The target is an Hpt domain-containing protein from Georgenia.

Target sequence: MSTVLDLGALRVLEDDLGHHAARDFAGRYLAELPSRIARLHRAVRDGDIEEGYAAALSLSSTSGMVGAVVVARLSRGFAVAARHGLGWPAARALGDLSAAARVTCTELATALATPAPPSHVVSRLPG

Starting binder, a nanobody (VHH) numbered sequentially along its chain: QVQLQESGGGLVQAGGSLRLSCAASGNTFSINSMGWYRQAPGKEREFVAAIFDPDFTVYADSVKGRFTISRDNAKNTVYLQMNSLKPEDTAVYYCASNLRRYWGQGTQVTVSS

Backbone model:
Amino acid sequence: MSTVLDLGALRVLEDDLGHHAARDFAGRYLAELPSRIARLHRAVRDGDIEEGYAAALSLSSTSGMVGAVVVARLSRGFAVAARHGLGWPAARALGDLSAAARVTCTELATALATPAPPSHVVSRLPG
Amino acid sequence: QVQLQESGGGLVQAGGSLRLSCAASGNTFSINSMGWYRQAPGKEREFVAAIFDPDFTVYADSVKGRFTISRDNAKNTVYLQMNSLKPEDTAVYYCASNLRRYWGQGTQVTVSS
């Protein structure tokens, strides 16, 4: 069981969007994750509170949808700080975020490379 | 906490277009996505389209290329432009926020041949 990726969230996403749309969402998330991390890093370095809030909130929300729970939690910390004028979390938090993102990329790429399980026949009832 | 109100449904001939609107009110700060689901008689509610951030959109395969979701953040409103409508698009369309957490009351779309 992964500490950075909740595969149950991917299942819930698939139930919500359907198989193809959910995997499309997750694949686009994976492809965009480095640029979303870079966006937050730049906003923090530049002291751009509004941009940092937007970057952190967007990252936290999309990470939660795919089950990237550590990235979601850490980025939410930046969004909360920006919204309440608390100053940015310590510089270590950006490093922790980047490290969690790298591990998350690996695990999500592996999960997306695994073929979907066969449709479950036991619970398919007429609509 | 969040209230969603759909509008724009109606009767249209196959090949026609409709634009649905969904206005959000209440605690709109907590909204992180908005989207559309639909339910035809005797069928389960199915995903149609959702928008996260201004530019991150997802569509069901059955509507790609025909439907476009967009958002006006100043009005807390999301739109679904539905072009090239088919009888199979007939359903009650529900606006939802945060995927399936908050729901509107639904608006009927009927596509006649």

All structures and binding outcomes described here are computed, and none has been measured in an assay.

## Variant 1: N32I+V58L

The edits replace binder Asn32 in CDR1 and Val58 in CDR2. Neither has assignable contacts, because the starting design cannot be placed reliably on the target. Carrying N32I+V58L, the binder is predicted to bind better, and it becomes the template. Ile32 rests against target Ser58 and Ser61, while Leu58 lies on target Ala21, Asp24 and Phe25. Added nonpolar surface plausibly anchors both loops to the target's helices, although this variant cannot apportion the gain.

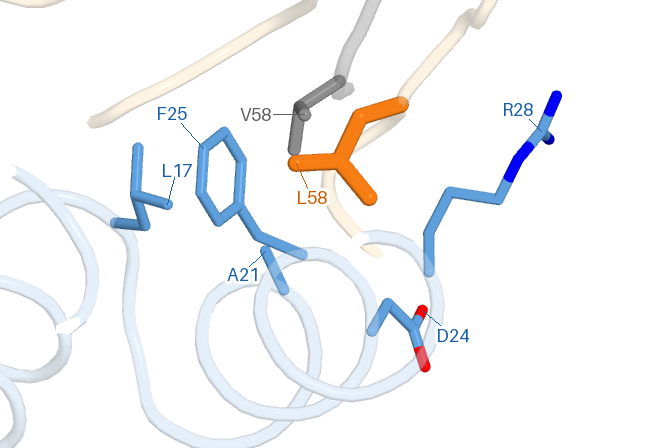
V58L, with the old side chain in gray, the new one in orange, and target Leu17, Ala21, Asp24, Phe25 and Arg28 in blue. Dashes in these pictures mark polar contacts in a single prediction; the discussion ignores those that don't recur across predictions.

## Variant 2: D55E+L58V

In CDR2, binder Asp55 grazes target Arg28, and Leu58 covers target Ala21, Asp24 and Phe25. With D55E+L58V, predicted binding deteriorates, and the template is kept. The variant has no well-defined placement. Valine may be too short to fill the space leucine occupies, but the longer acid at position 55 could also contribute.

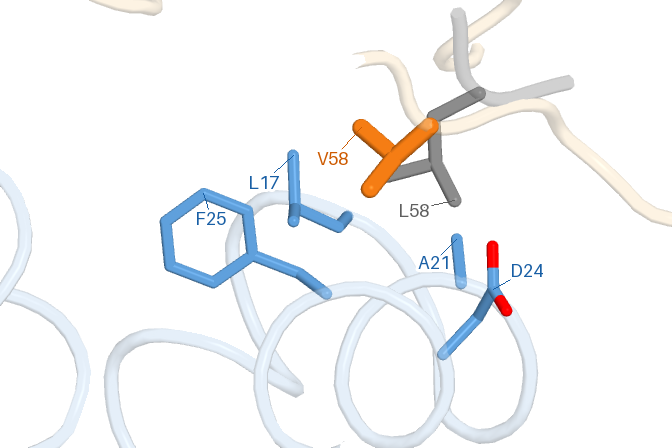
L58V near target Leu17, Ala21, Asp24 and Phe25.

## Variant 3: F56Q

Binder Phe56, in CDR2, leans against target Arg28. The prediction marks F56Q as probably a worse binder, and the edit is dropped. No dependable binding geometry remains. An aromatic ring offers arginine a broad, flat face, which flexible, polar glutamine presumably cannot replace.

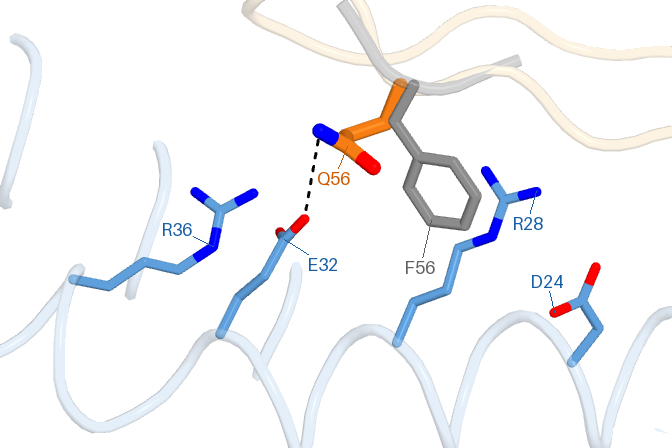
F56Q near target Asp24, Arg28, Glu32 and Arg36.

## Variant 4: L58I+L99F

Binder Leu58 sits on target Ala21, Asp24 and Phe25, and binder Leu99, in CDR3, meets target Met65. The L58I+L99F variant shows reduced predicted binding and is set aside. Its position on the target is uncertain. Both edits preserve hydrophobicity, so shape is the likelier problem: isoleucine branches closer to the backbone, and phenylalanine is bulkier. Either could be responsible.

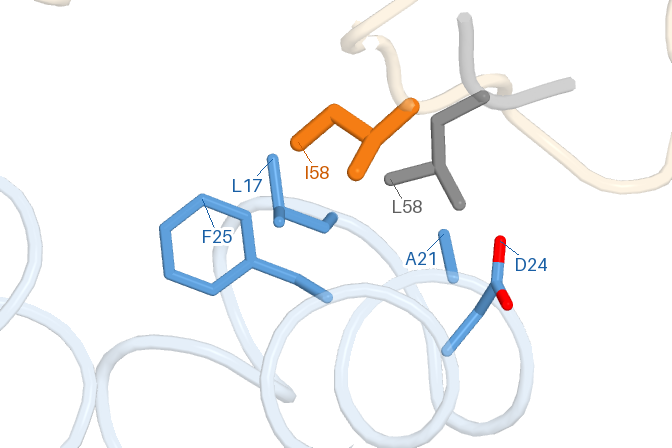
L58I near target Leu17, Ala21, Asp24 and Phe25.

## Variant 5: L58F+R100V

Binder Leu58 contacts the target patch around Phe25, while binder Arg100, in CDR3, lies against target Asp16 and forms a salt bridge with it. Carrying L58F+R100V, the binder is expected to bind far worse than the template, which stays. No reliable complex emerges. Valine cannot pair with the aspartate, and a ring at position 58 may crowd the helix, but the two effects are not separated.

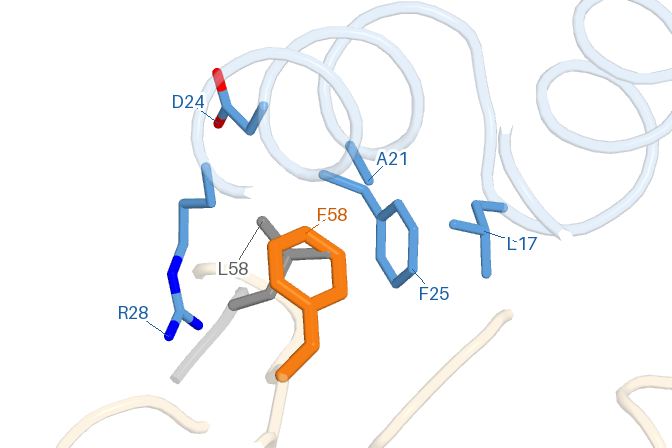
L58F near target Leu17, Ala21, Asp24, Phe25 and Arg28.

## Variant 6: F56E

This edit puts an acid in place of binder Phe56, the ring resting on target Arg28. Computed binding deteriorates sharply with F56E, and the edit is discarded. The binder no longer settles in a defined orientation. Glutamate could in principle pair with arginine, but target Asp24 and Glu32 are also nearby. Charge repulsion on top of the lost ring may explain why it fares worse than glutamine.

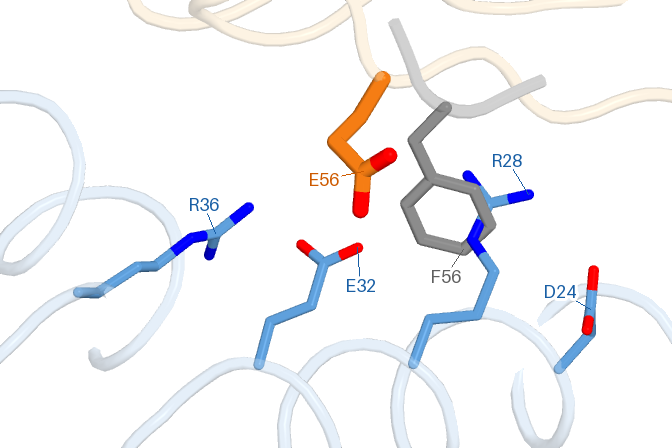
F56E near target Asp24, Arg28, Glu32 and Arg36.

## Variant 7: F56I

Binder Phe56, which contacts target Arg28, now becomes an aliphatic residue. F56I is probably a worse binder according to the prediction, so the template stands. The bound arrangement is unresolved. Together with the glutamine and glutamate results, this suggests that the site favors a flat aromatic surface and that hydrophobicity alone is insufficient.

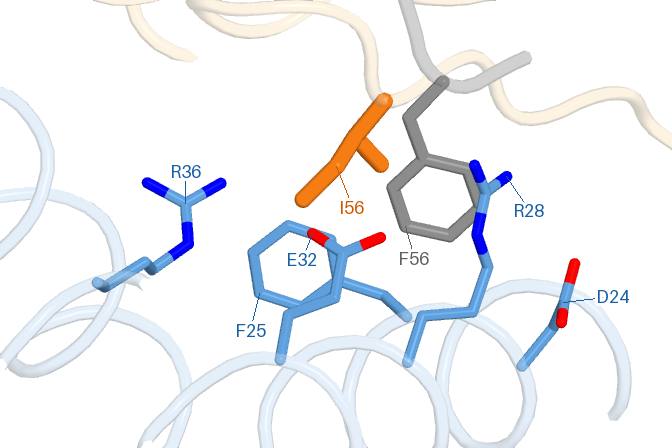
F56I near target Asp24, Phe25, Arg28, Glu32 and Arg36.

## Variant 8: L99F

Binder Leu99, which touches target Met65, is here edited alone. The L99F variant shows greatly reduced predicted binding and is not retained. It cannot be docked with confidence, plausibly because the ring is too large for the space beside the methionine. This edit could therefore account for the loss in variant 4, though the contacts do not explain why that double edit suffers less.

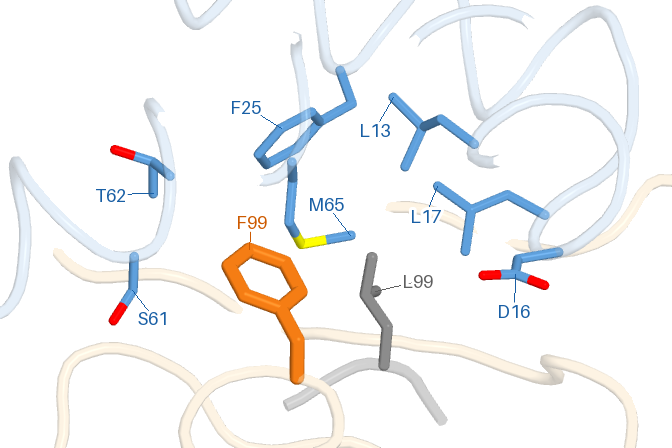
L99F near target Leu13, Asp16, Leu17, Phe25 and Met65.

## Variant 9: L58W+R100Y

Aromatic residues replace binder Leu58, which lies on target Ala21, Asp24 and Phe25, and binder Arg100, the partner of target Asp16. Carrying L58W+R100Y, the binder is modelled as binding far worse than the template, and neither edit is kept. Its placement is indeterminate. Tyrosine lacks the charge for a salt bridge, and tryptophan is much larger than leucine, so either may disrupt the fit.

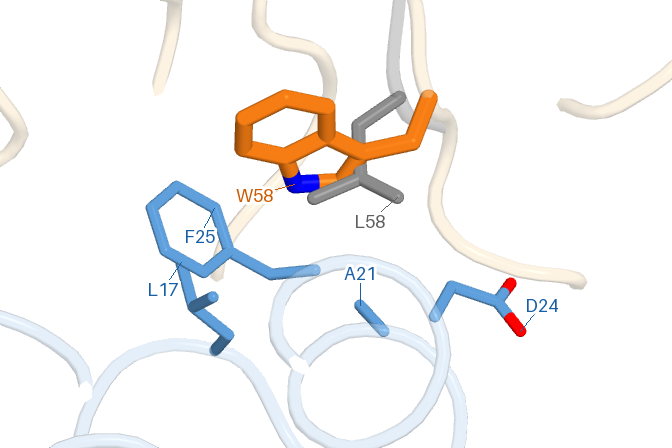
L58W near target Leu17, Ala21, Asp24 and Phe25, with the variant superposed on the template's pose.

## Variant 10: D55G

The edit removes the side chain of binder Asp55, which makes only marginal contact with target Arg28. With D55G, predicted binding holds steady, and the template retains Asp55. Gly55 still brushes Arg28. The carboxylate apparently contributes little here, so proximity to an arginine does not by itself imply a useful charge pair.

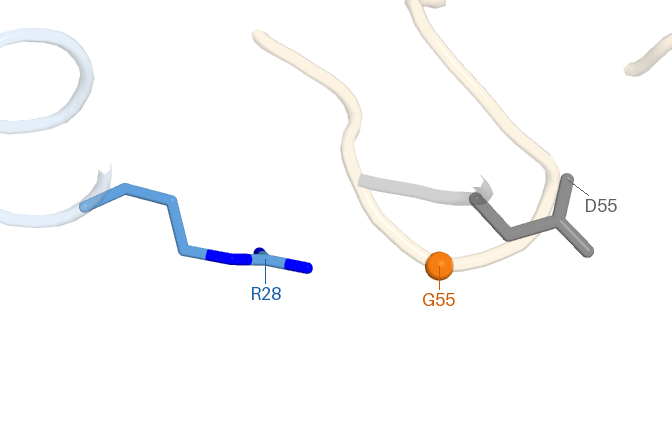
D55G near target Arg28.

## Variant 11: P54E+N98S

Binder Pro54, in CDR2, just reaches target Arg36, and binder Asn98, in CDR3, lightly touches target Met65. The prediction makes P54E+N98S probably a far worse binder, and the template is unchanged. No trustworthy pose is found. The faint original contacts do not explain so large a loss. Either edit might alter the shape of its loop, and their effects cannot be told apart.

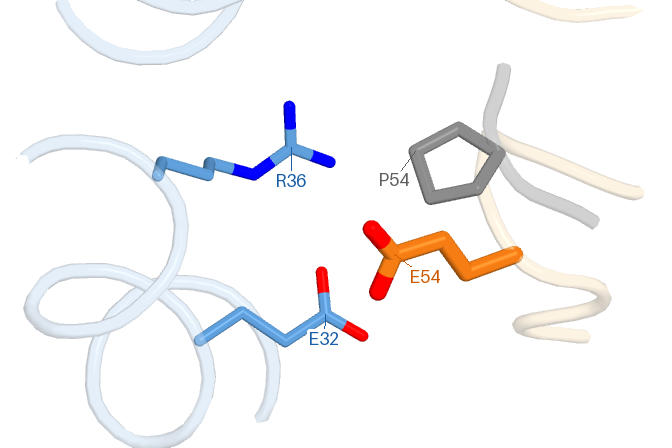
P54E near target Glu32 and Arg36.

## Variant 12: F52L+L99V

Binder Phe52, in CDR2, rests on target Phe25, and binder Leu99 on target Met65. The F52L+L99V variant shows much weaker predicted binding and is not carried forward. The complex is poorly defined. Both edits shrink a hydrophobic side chain and may leave gaps over the target's nonpolar surface, although neither is isolated.

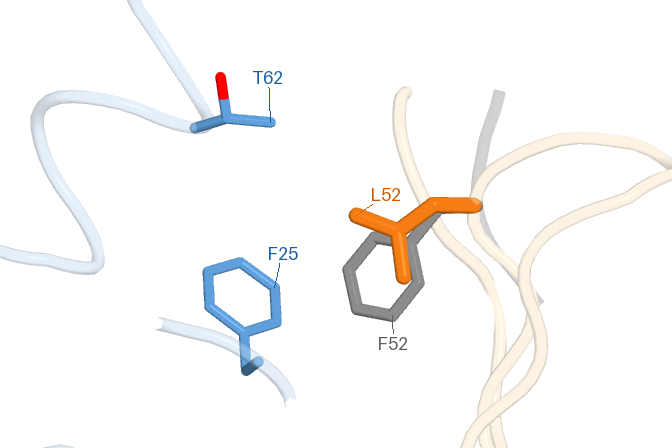
F52L near target Phe25 and Thr62, with the variant superposed on the template's pose.

## Variant 13: I32N

Binder Ile32, which lies against target Ser58 and Ser61, reverts to the starting asparagine. Carrying I32N, the binder is predicted to bind worse than the template, so isoleucine stays. The defined pose disappears even with binder Leu58 present, showing that Ile32 contributes to the gain in variant 1. Small serines probably leave a shallow surface that a branched nonpolar side chain covers better than an amide.

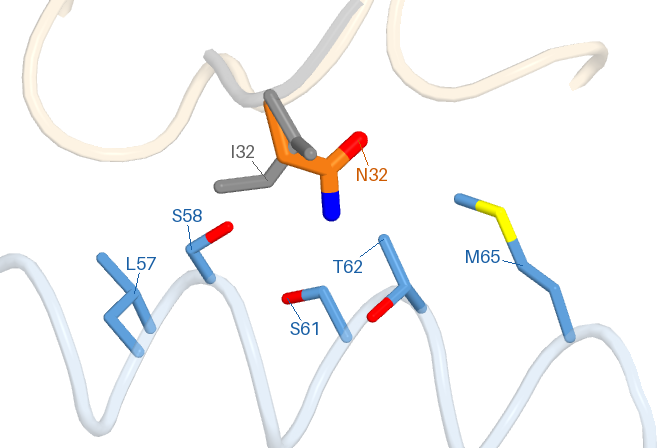
I32N near target Leu57, Ser58, Ser61, Thr62 and Met65, with the variant superposed on the template's pose.

## Variant 14: L58W

Binder Leu58, in contact with target Ala21, Asp24 and Phe25, is changed to tryptophan with binder Arg100 left intact. Predicted binding deteriorates severely with L58W, and the edit is dropped. The binder has no clear seat on the target, probably because the indole overfills the site. Since L58W alone causes a large loss, variant 9 says little about tyrosine at position 100.

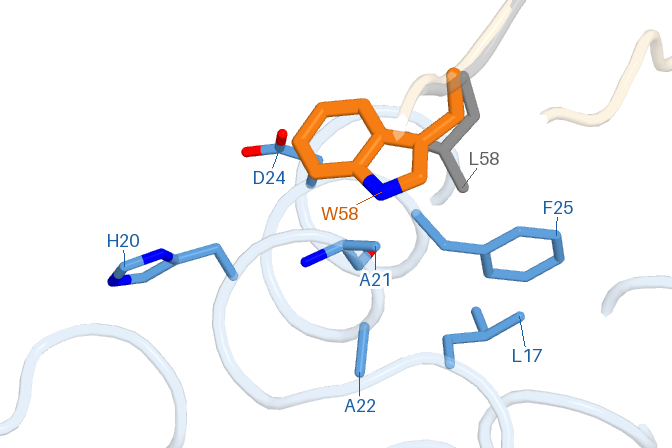
L58W near target Leu17, His20, Ala21, Asp24 and Phe25, with the variant superposed on the template's pose.

## Variant 15: F56I+R100G

The edits remove binder Phe56 from target Arg28 and binder Arg100 from its salt bridge with target Asp16. F56I+R100G is probably a far worse binder by prediction, and the template remains. No credible binding mode is obtained. The loss exceeds that of F56I alone, suggesting that Arg100 matters, whether through its charge or because glycine loosens CDR3.

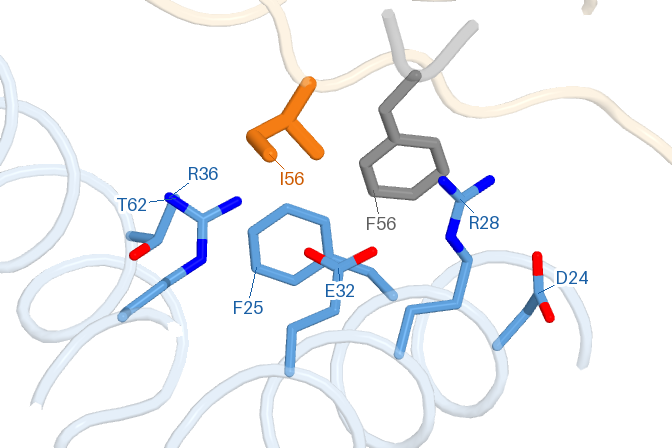
F56I near target Asp24, Phe25, Arg28, Glu32 and Arg36.

## Variant 16: P54D

Aspartate replaces binder Pro54, which only skims target Arg36. The P54D variant shows greatly improved predicted binding and becomes the template. Asp54 forms salt bridges with target Arg28 and Arg36. Elsewhere in CDR2, binder Asp53 gains a hydrogen bond to target Ser58, and binder Phe56 gains contact with target Asp24.

A short acid appears well placed between the arginines, and the loop may seat more closely as a result. Variant 11 also has an acid here, so its loss may reflect glutamate's extra length or the accompanying N98S.

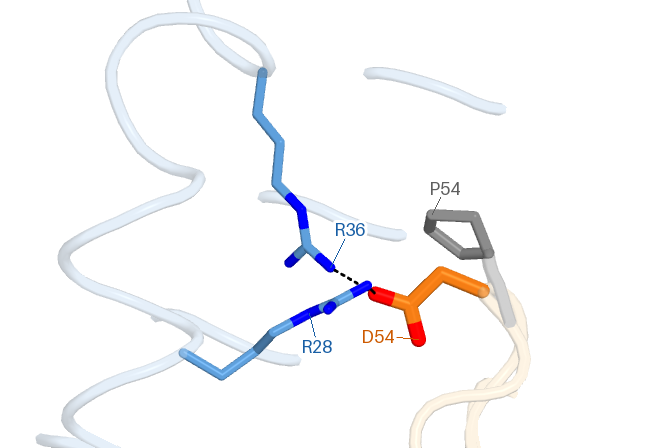
P54D near target Arg28 and Arg36.

## Variant 17: N98L

In the template, now containing Asp54, binder Asn98 has only a glancing contact with target Met65. Carrying N98L, the binder is expected to bind far worse, and the edit is not adopted. A dependable pose is lost, which that slight contact does not explain. Asparagine may help to shape CDR3, an inference also compatible with the loss in variant 11.

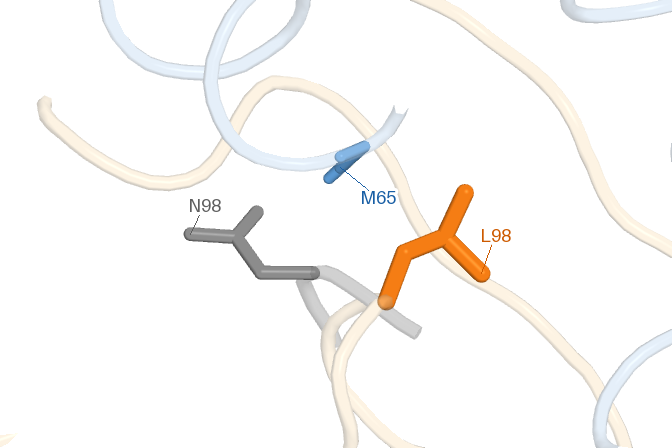
N98L near target Met65, with the variant superposed on the template's pose.

## Variant 18: I32T

In the current template, binder Ile32 contacts target Ser58, Ser61 and Met65. With I32T, computed binding deteriorates greatly, and the template is kept. Thr32 touches target Ser61 and forms a hydrogen bond with it, but no longer reaches Ser58 or Met65. Binder Phe56 also loses its contact with target Asp24. As with asparagine, a polar group seems a poor exchange for isoleucine's nonpolar bulk, even when it finds a partner.

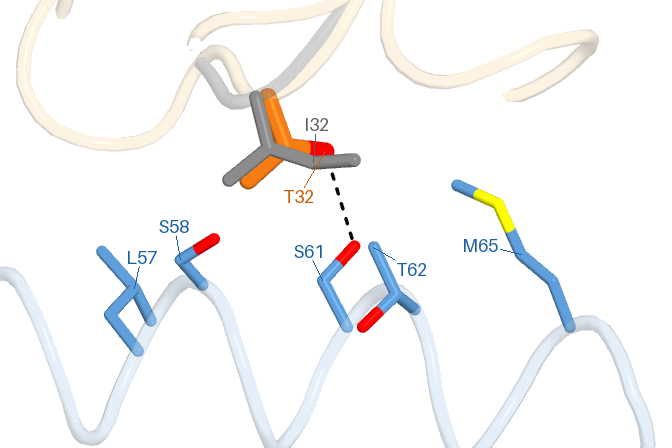
I32T near target Leu57, Ser58, Ser61, Thr62 and Met65.

## Final design

The best design overall is variant 16, which carries N32I+P54D+V58L relative to the start. It is predicted to bind far better than the starting nanobody, with moderate confidence in the modelled interface.

Final sequence: QVQLQESGGGLVQAGGSLRLSCAASGNTFSIISMGWYRQAPGKEREFVAAIFDDDFTLYADSVKGRFTISRDNAKNTVYLQMNSLKPEDTAVYYCASNLRRYWGQGTQVTVSS

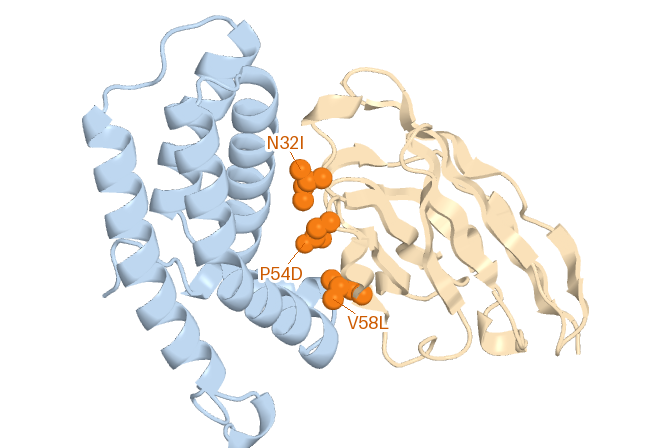
The whole final complex, with the target in pale blue, the binder in pale orange, and side chains that differ from the start as orange spheres.

## What the predictions favor

The predictions favor closely fitted hydrophobic side chains on the target's helices, flanked by charge pairs. The binder's nonpolar core consists of Ile32 on target Ser58, Ser61 and Met65, Phe52 on target Phe25 and Met65, Leu58 on target Ala21, Asp24 and Phe25, and Leu99 on target Leu17 and Met65. Binder position 56 prefers an aromatic ring against target Asp24, Phe25 and Arg28.

On one flank, aspartate at binder position 54 pairs with target Arg28 and Arg36, and binder Asp53 forms a hydrogen bond with target Ser58. On the other, binder Arg100 pairs with target Asp16. Arg100 and Phe52 appear worth keeping, though each is edited only in combination.

Further contacts are modelled but untested. Binder Phe29 rests on target Tyr53 and Arg83. In the binder's framework, Phe47 covers target Leu17, while Tyr37 and Asp61 form hydrogen bonds with target Asp16 and His20, respectively.

The changes predicted to weaken binding are polar residues at binder position 32, nonaromatic residues and especially an acid at 56, and large rings at 58 or 99. Asn98 is best retained despite its slight contact, whereas position 55 tolerates glycine with no predicted gain.